Design review of a nanobody against a GspG domain protein

A proline, set between two aspartates in a loop, marks the site on this target, a type II secretion system protein GspG C-terminal domain-containing protein from unclassified Elusimicrobiota. All structures and binding outcomes here are computed predictions rather than measurements.

Target sequence: MKRKFAFAAAAAALVLAAAWLTDFSSGMDPQEAIRKLSGLRMSLALYAMEGKTPPAAFADVIGAGKLEEAPTLKLPWHLRSARVRDVPSRAVTDTGGWAYVNAPADPDFGQVFIDCSHRDPKGRFWSEF

Starting nanobody: QWQLVESGGGLVQAGGSLRLSCTASGFTFSDYATGWYRQTAGNEREWVAFINRLGWLVYADSVKGRFTISRDNAKNTVYLQMNSLKPEDTAVYYCAASRRIGPSSGDVEEYWGQGTPVTVSS

Predicted starting complex, target first:
């Protein structure tokens, strides 16, 4: 009884660990991520048209009512994240969330991108969408 | 060989106006984010105004409403119209152009002018 229970518990643990690793290593559908990215870019464009300039921080888009919340990403080797980090440049740091370039003198000022260093199933970098 | 040449600096009374110009040769300005920095003695350069590659005009809070940046792509020239000048606007003004070199690195290609001094007397 105890030895059979120990084998069953160990087998269940291995199955759960394998399932978790499969989910953790997997990314969302790239088309879903592109739709979410396009939505964020639309919200930024609406903000910039009213204010004549991109926001100084991404949170200003939410504060101005152009977006209720950032959508959730699931990227390979990352937990699910809806975080948007304000960053000084379009450098990839692989946080698995969104990044917004908020440095006014940077050539990419006002852009949002996916901060993931991995590739999608077609071999495209998530950060280059 | 590339070059950025600034002009239009000088001495002006407080409340006065100046127009700075920066002309590029050896590369096309319209492919770059372009604008102006300024520097006072003993301090780091600070950005003043920029036109990004998407065409957005961005101003430092200290110059909003007084300074206007523009670009004439046919002349490969960027301008800074400075109105209602204050003594604290006294600095060496630098023209700059930049663009990202690669999609993943965040590294930028930068060009700088020689600087043009502006003095605003009280």
């Amino acid at each position: 009884m105890k030895r059979k229970f120990a084998f069953a518990a160990a087998a269940a643990a291995l199955v759960l660990a394998a399932a978790w690793l499969t989910d953790f290593s997997s990314g969302m559908d790239p088309q879903e991520a592109i739709r979410k990215l396009s939505g964020l870019r639309m919200s930024l464009a609406l903000y910039a048209m009213e204010g004549k300039t991109p926001p100084a921080a991404f949170a200003d888009v939410i504060g101005a009512g152009k977006l209720e919340e950032a959508p959730t990403l699931k990227l390979p080797w990352h937990l699910r994240s809806a975080r948007v980090r304000d960053v000084p440049s379009r450098a990839v740091t692989d946080t698995g969330g969104w990044a917004y370039v908020n440095a006014p003198a940077d050539p990419d000022f006002g852009q949002v991108f996916i901060d993931c260093s991995h590739r999608d199933p077609k071999g495209r970098f998530w950060s280059e969408f | 060989q590339w070059q950025l040449v600034e002009s239009g600096g000088g001495l002006v009374q407080a409340g006065g106006s100046l127009r700075l110009s920066c002309t590029a040769s050896g590369f096309t300005f319209s492919d770059y984010a372009t604008g102006w920095y300024r520097q006072t003695a003993g301090n780091e350069r600070e950005w003043v105004a920029f036109i990004n590659r998407l065409g957005w005009l961005v101003y430092a809070d200290s110059v909003k409403g007084r300074f206007t940046i523009s670009r004439d792509n046919a002349k490969n020239t960027v301008y800074l119209q400075m109105n209602s000048l204050k003594p604290e606007d006294t600095a060496v003004y630098y023209c700059a152009a930049s663009r990202r070199i690669g999609p993943s690195s965040g590294d930028v290609e930068e060009y700088w002018g020689q600087g043009t001094p502006v003095t605003v007397s009280s």

Numbering runs sequentially along each chain. Initially, binder Ala33 rests on that proline, target Pro107, binder Asn52 hydrogen-bonds to the backbone of target Phe109, and binder Arg100 forms a salt bridge with target Asp108. Each mutant is compared with the parent sequence, meaning the best design so far.

With serine 98 to glutamate, arginine 99 to phenylalanine and arginine 100 to leucine in CDR3, the binder is predicted to bind worse. The mutant cannot be placed reliably on the target. Leucine cannot keep the salt bridge to target Asp108, which may contribute.

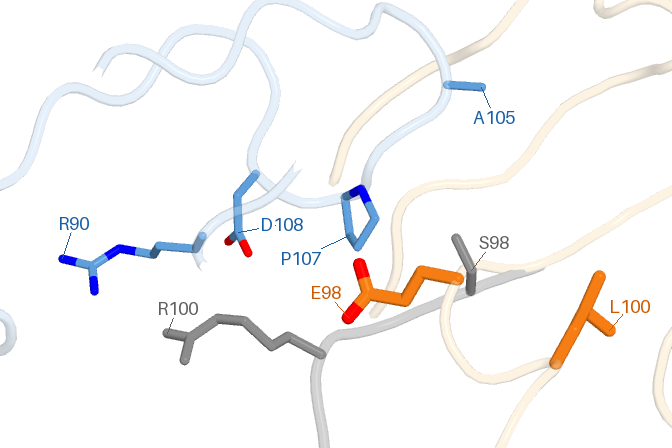
Arginine 100 to leucine and serine 98 to glutamate, overlaid on the parent pose near target Arg90 and Asp108, with old side chains gray, new ones orange and target residues blue. Each close-up shows one of several predicted models, with close polar atoms joined by dashes; some don't hold up in repeat predictions, and the text doesn't count them.

Combining serine 98 to glutamate and arginine 100 to leucine with proline 103 to aspartate appears to compromise predicted binding. Again the pose is uncertain. Removing a positive charge and adding negative ones plausibly suits the acidic target loop poorly.

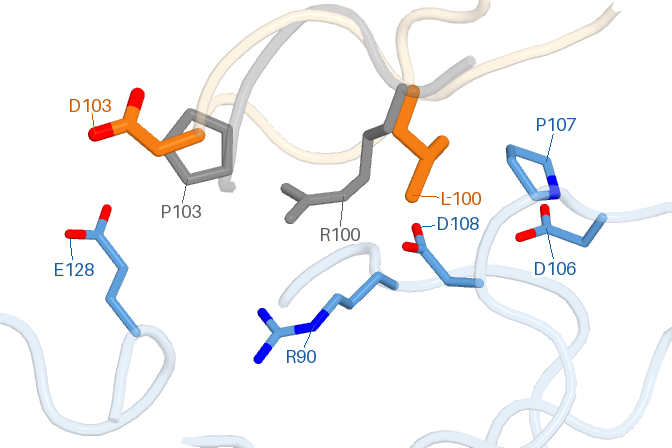
Arginine 100 to leucine and proline 103 to aspartate, overlaid on the parent pose near target Arg90, Asp108 and Glu128.

For the binder carrying alanine 33 to tyrosine in CDR1 and serine 98 to isoleucine, modelled association is disfavored relative to the parent sequence. No dependable pose emerges. Both original residues are small and lie by target Pro107, so crowding is a possible cause.

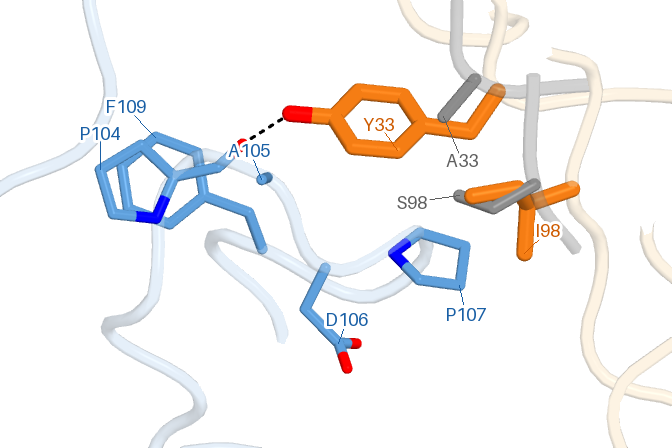
Alanine 33 to tyrosine and serine 98 to isoleucine, beside target Ala105 and Pro107.

Together, arginine 53 to phenylalanine in CDR2 and serine 104 to glycine and valine 108 to tyrosine in CDR3 are computed to be strongly affinity-enhancing. The old residues only graze the target. Now binder Phe53 lies against target Pro107 and Asp108, with a backbone hydrogen bond to the proline, and binder Gly104 pairs backbones with target Val92. Binder Tyr108 covers Pro107 and hydrogen-bonds to the flanking Asp106 and Asp108. Binder Asn52 also settles onto the proline and binder Leu54 onto target Gly110 and Gln111, while binder Arg100 loses its packing against target Arg90. Credit belongs to the set, and all three changes are carried forward.

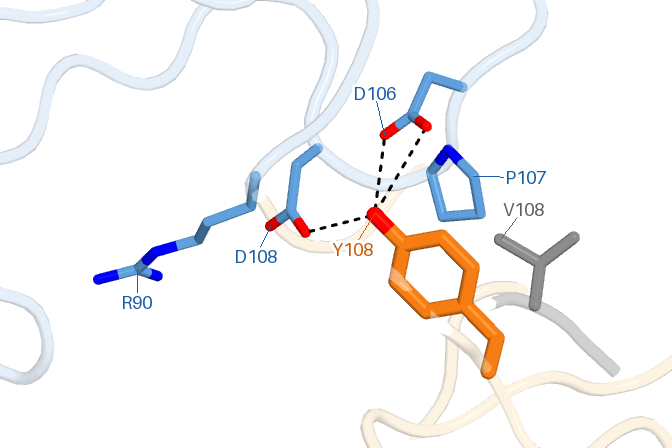
Valine 108 to tyrosine, with target Arg90, Asp106, Pro107 and Asp108.

Changing phenylalanine 53 to arginine, tryptophan 56 to tyrosine and tyrosine 108 to isoleucine gives a large predicted impairment. The mutant has no trustworthy pose. It gives up the aromatic rings that lie on target Pro107, a likely cost, though the part played by position 56 cannot be separated.

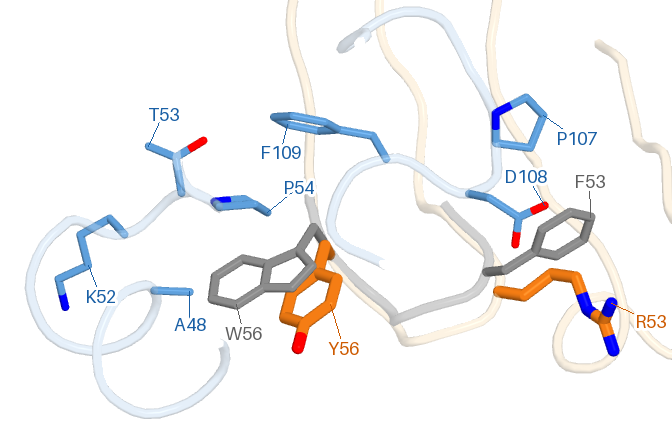
Tryptophan 56 to tyrosine and phenylalanine 53 to arginine, overlaid on the parent pose near target Ala48, Pro54 and Pro107.

The phenylalanine 50 to threonine mutant, altered in CDR2, is expected to bind better. The large ring and the small polar side chain both merely brush target Ala105, so the contacts do not explain the gain. Thr50 joins the parent sequence.

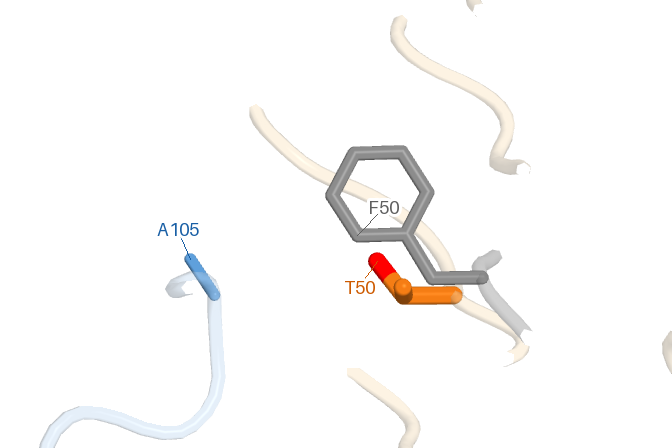
Phenylalanine 50 to threonine, beside target Ala105.

With leucine 54 to glycine in CDR2, predicted binding is about the same. Leucine sits against target Gly110 and Gln111, whereas glycine hardly reaches Gln111, suggesting that this packing adds little. The parent sequence keeps leucine.

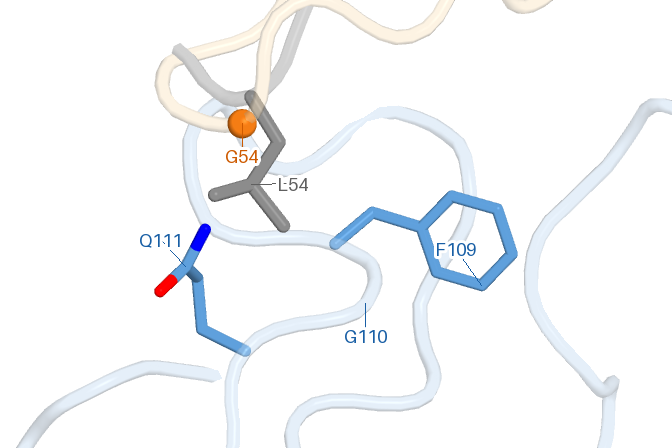
Leucine 54 to glycine, with target Phe109, Gly110 and Gln111.

The CDR3 set of arginine 100 to methionine, proline 103 to histidine and serine 105 to aspartate appears to compromise modelled binding severely. Methionine avoids the like charge next to target Arg90 but forfeits the salt bridge to target Asp108. Histidine adds contact with target Phe125, and aspartate only skims the surface. Binder Tyr108 also loses its hold on target Asp106, so a looser grip on the acidic loop may be responsible.

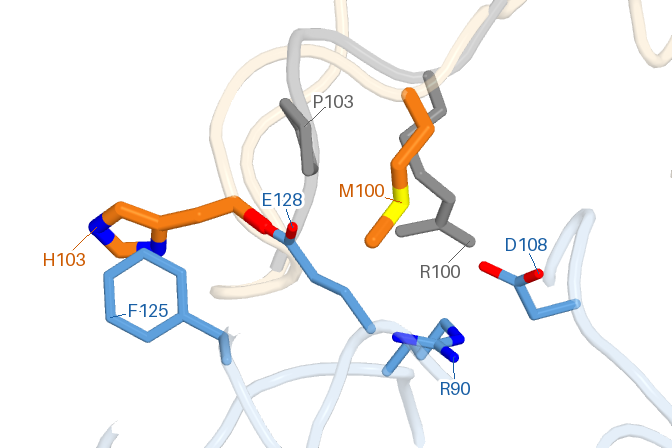
Proline 103 to histidine and arginine 100 to methionine, with target Arg90, Asp108, Phe125 and Glu128.

For the mutant with tryptophan 56 to methionine, proline 103 to arginine and glycine 106 to asparagine, computed association is less favorable than the parent's. Methionine keeps target Ala48 and Pro54 but trades Met49 and Lys52 for Thr53. Arginine gains target Val92 and Phe125, while asparagine finds no lasting partner. Binder Tyr108 stops packing against target Asp106, and these mixed effects single out no cause.

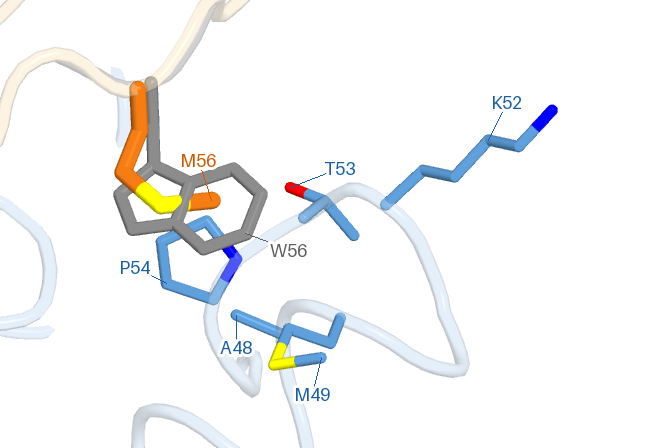
Tryptophan 56 to methionine, with target Ala48, Met49, Lys52, Thr53 and Pro54.

Leucine 54 to phenylalanine with tyrosine 108 to phenylalanine is predicted to be sharply affinity-reducing. Binder Phe54 still meets the target, at Asp108 and Gln111, but binder Phe108 makes no stable contact. The missing hydroxyl probably matters, since its hydrogen bonds to the aspartates could hold the ring over target Pro107.

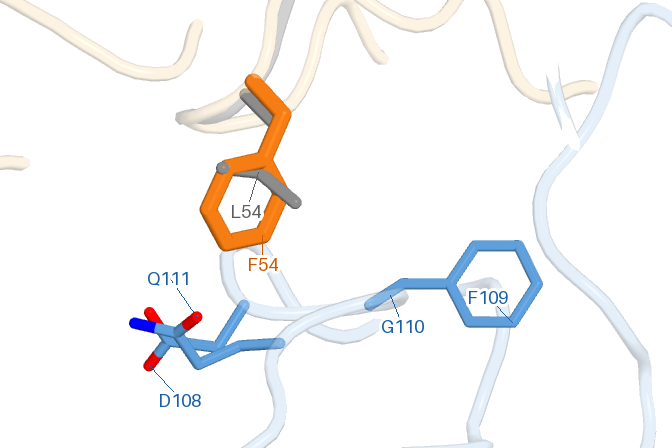
Leucine 54 to phenylalanine, with target Asp108, Gly110 and Gln111.

Phenylalanine 53 to arginine with tyrosine 108 to isoleucine amounts to a major computed impairment. Arginine keeps the backbone bond and packing with target Pro107 and even adds a salt bridge to target Asp108. Isoleucine, which has no hydrogen-bonding side chain, disengages, and binder Asn52 slips off the proline. The new charge pair apparently cannot compensate.

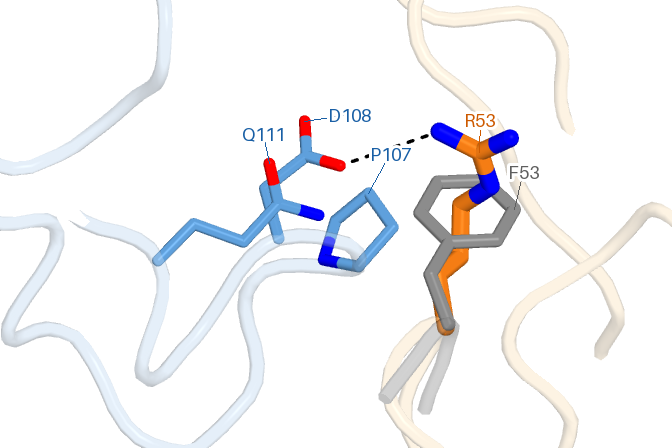
Phenylalanine 53 to arginine, with target Pro107, Asp108 and Gln111.

The mutant with asparagine 52 to isoleucine and phenylalanine 53 to histidine is expected to bind far worse. Isoleucine leans on target Pro54 and Phe109 but lacks the amide that bonds to the Phe109 backbone, and histidine leaves target Pro107. The binder shifts, losing its Leu54 packing and its Arg100 salt bridge, so the original pair may help position it.

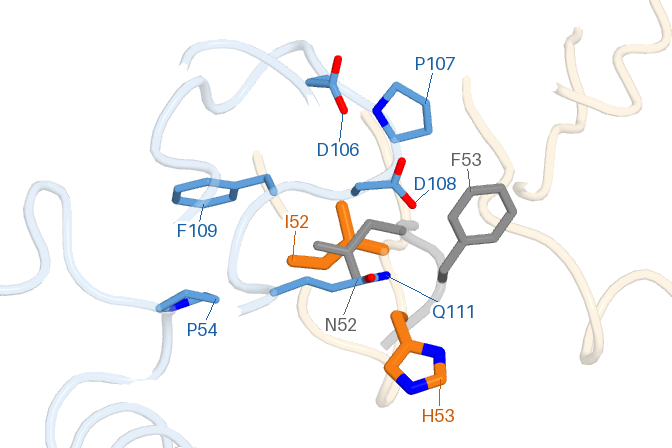
Asparagine 52 to isoleucine and phenylalanine 53 to histidine, with target Pro54, Pro107, Phe109 and Gln111.

With phenylalanine 53 to arginine and leucine 54 to glutamate in place, predicted binding is much weaker. Arginine retains only the backbone bond to target Pro107, and glutamate touches target Gln111 but no longer Gly110. Binder Arg100 gains a salt bridge to target Glu128, seemingly too little to offset lost packing and an added acid near the acidic loop.

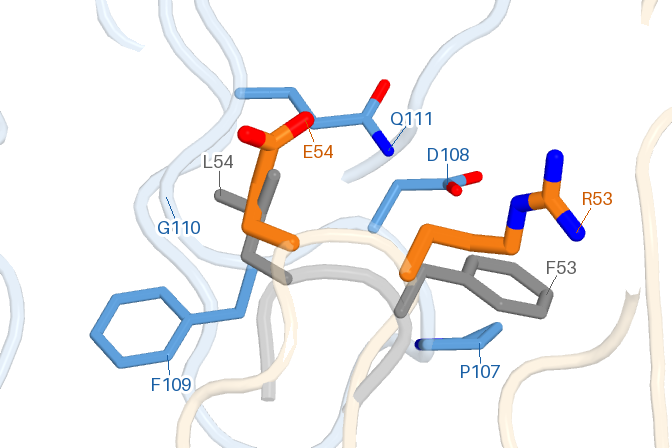
Phenylalanine 53 to arginine and leucine 54 to glutamate, with target Pro107, Asp108, Gly110 and Gln111.

Proline 103 to lysine with tyrosine 108 to tryptophan appears to weaken modelled binding. Lysine lies against target Glu128 as proline does. Tryptophan still covers target Pro107 but bonds to neither aspartate, suggesting that an aromatic ring alone is insufficient here.

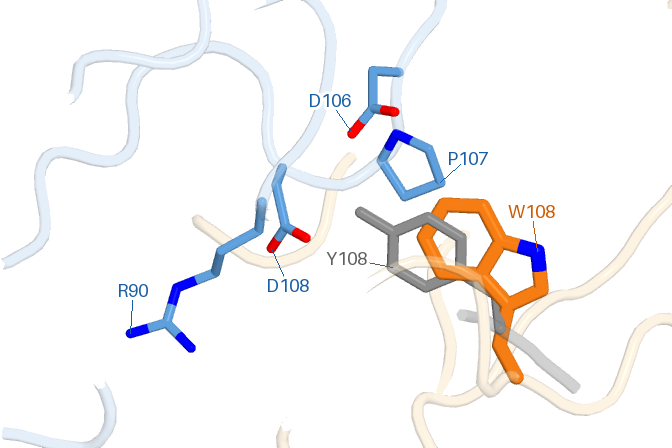
Tyrosine 108 to tryptophan, with target Asp106, Pro107 and Asp108.

For the binder carrying only phenylalanine 53 to arginine, predicted association is disfavored. The backbone bond survives, but packing on target Pro107 and Asp108 goes, and binder Arg100 switches from target Asp108 to Glu128. This isolates a benefit of Phe53. It also implies that Ile108 and Glu54 each add to the larger losses seen when they accompany this change.

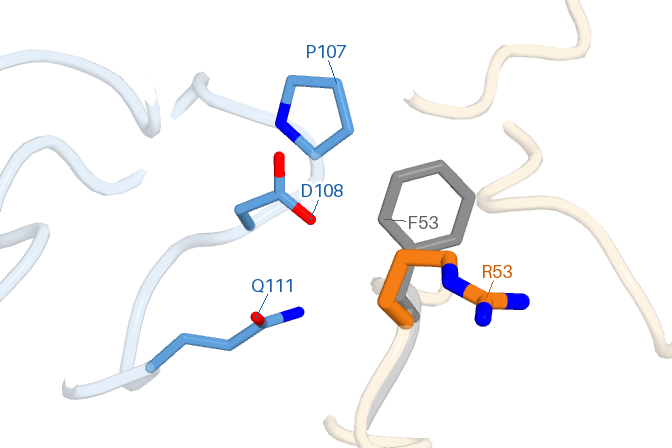
Phenylalanine 53 to arginine, beside target Pro107, Asp108 and Gln111.

Tryptophan 56 to tyrosine in CDR2 with glutamate 110 to arginine in CDR3 is computed to be affinity-enhancing. Tyrosine keeps target Ala48 and Pro54 while releasing Met49 and Lys52. Arginine just reaches target Pro107, where glutamate has no steady contact. The contacts offer little explanation, although reversing a negative charge near the acidic loop could help. Both changes are carried forward.

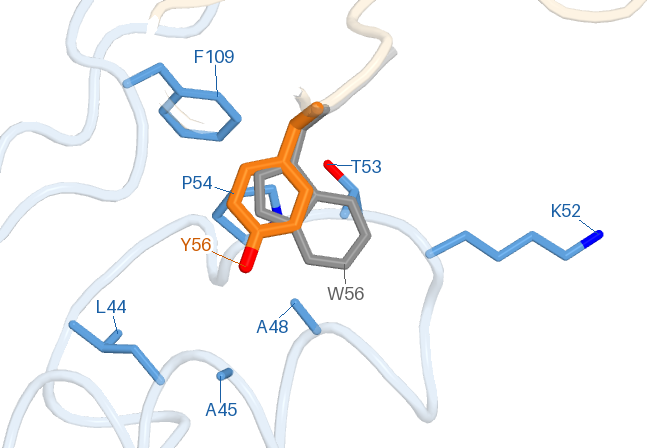
Tryptophan 56 to tyrosine, with target Ala48, Lys52 and Pro54.

Tyrosine 56 to tryptophan with glycine 104 to serine is a predicted wash. Tryptophan regains target Met49 and Lys52. Serine keeps the backbone bond to target Val92 but loses the one to Glu128, and binder Pro103 leaves target Phe125. The effects may be small or may cancel, and neither change is kept.

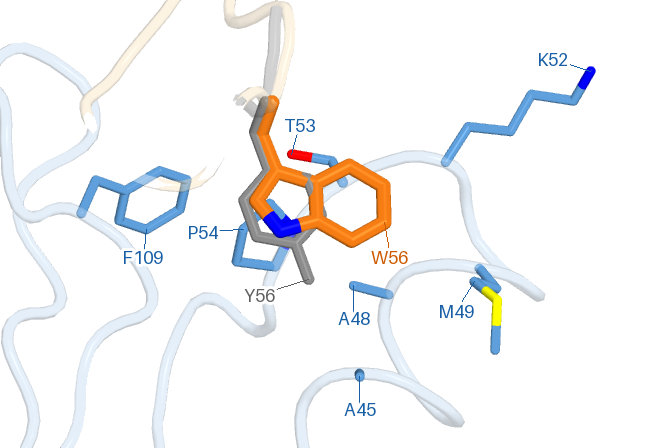
Tyrosine 56 to tryptophan, with target Ala48, Met49, Lys52 and Pro54.

The best design overall carries Thr50, Phe53, Tyr56, Gly104, Tyr108 and Arg110. It is predicted to bind far better than the start, with a confidently modelled interface.

Final sequence: QWQLVESGGGLVQAGGSLRLSCTASGFTFSDYATGWYRQTAGNEREWVATINFLGYLVYADSVKGRFTISRDNAKNTVYLQMNSLKPEDTAVYYCAASRRIGPGSGDYERYWGQGTPVTVSS

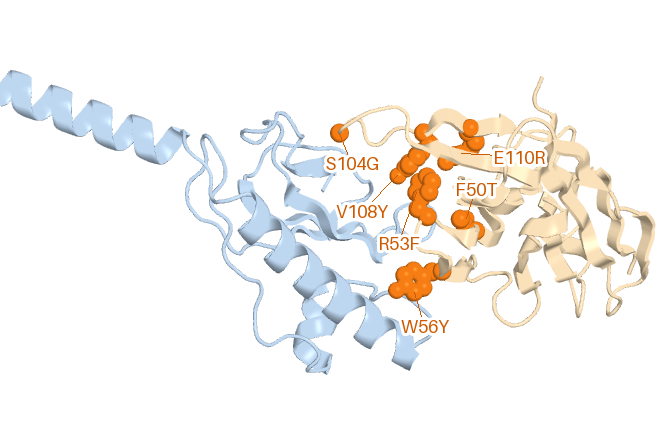
The final complex, with the target pale blue, the binder pale orange and side chains that differ from the start as orange spheres.

The predictions favor a binder that surrounds target Pro107 and offers polar partners to its neighbors. On the binder, that means phenylalanine at 53 for packing, tyrosine at 108 for both ring and hydroxyl, asparagine at 52 for the target Phe109 backbone, and arginine at 100 for target Asp108. Of these, only position 53 is tested alone. Threonine is preferred to phenylalanine at 50, for unclear reasons. Either tyrosine or tryptophan at 56 seems to suit target Ala48 and Pro54, the backbone at 104 pairs with target Val92, and arginine at 110 may help. Position 54 tolerates glycine.

The predictions argue against arginine at 53 and, less directly because the changes come in groups, against replacing Asn52, Arg100 or Tyr108, adding acidic residues at 54 or in CDR3, and placing bulky side chains at 33 and 98.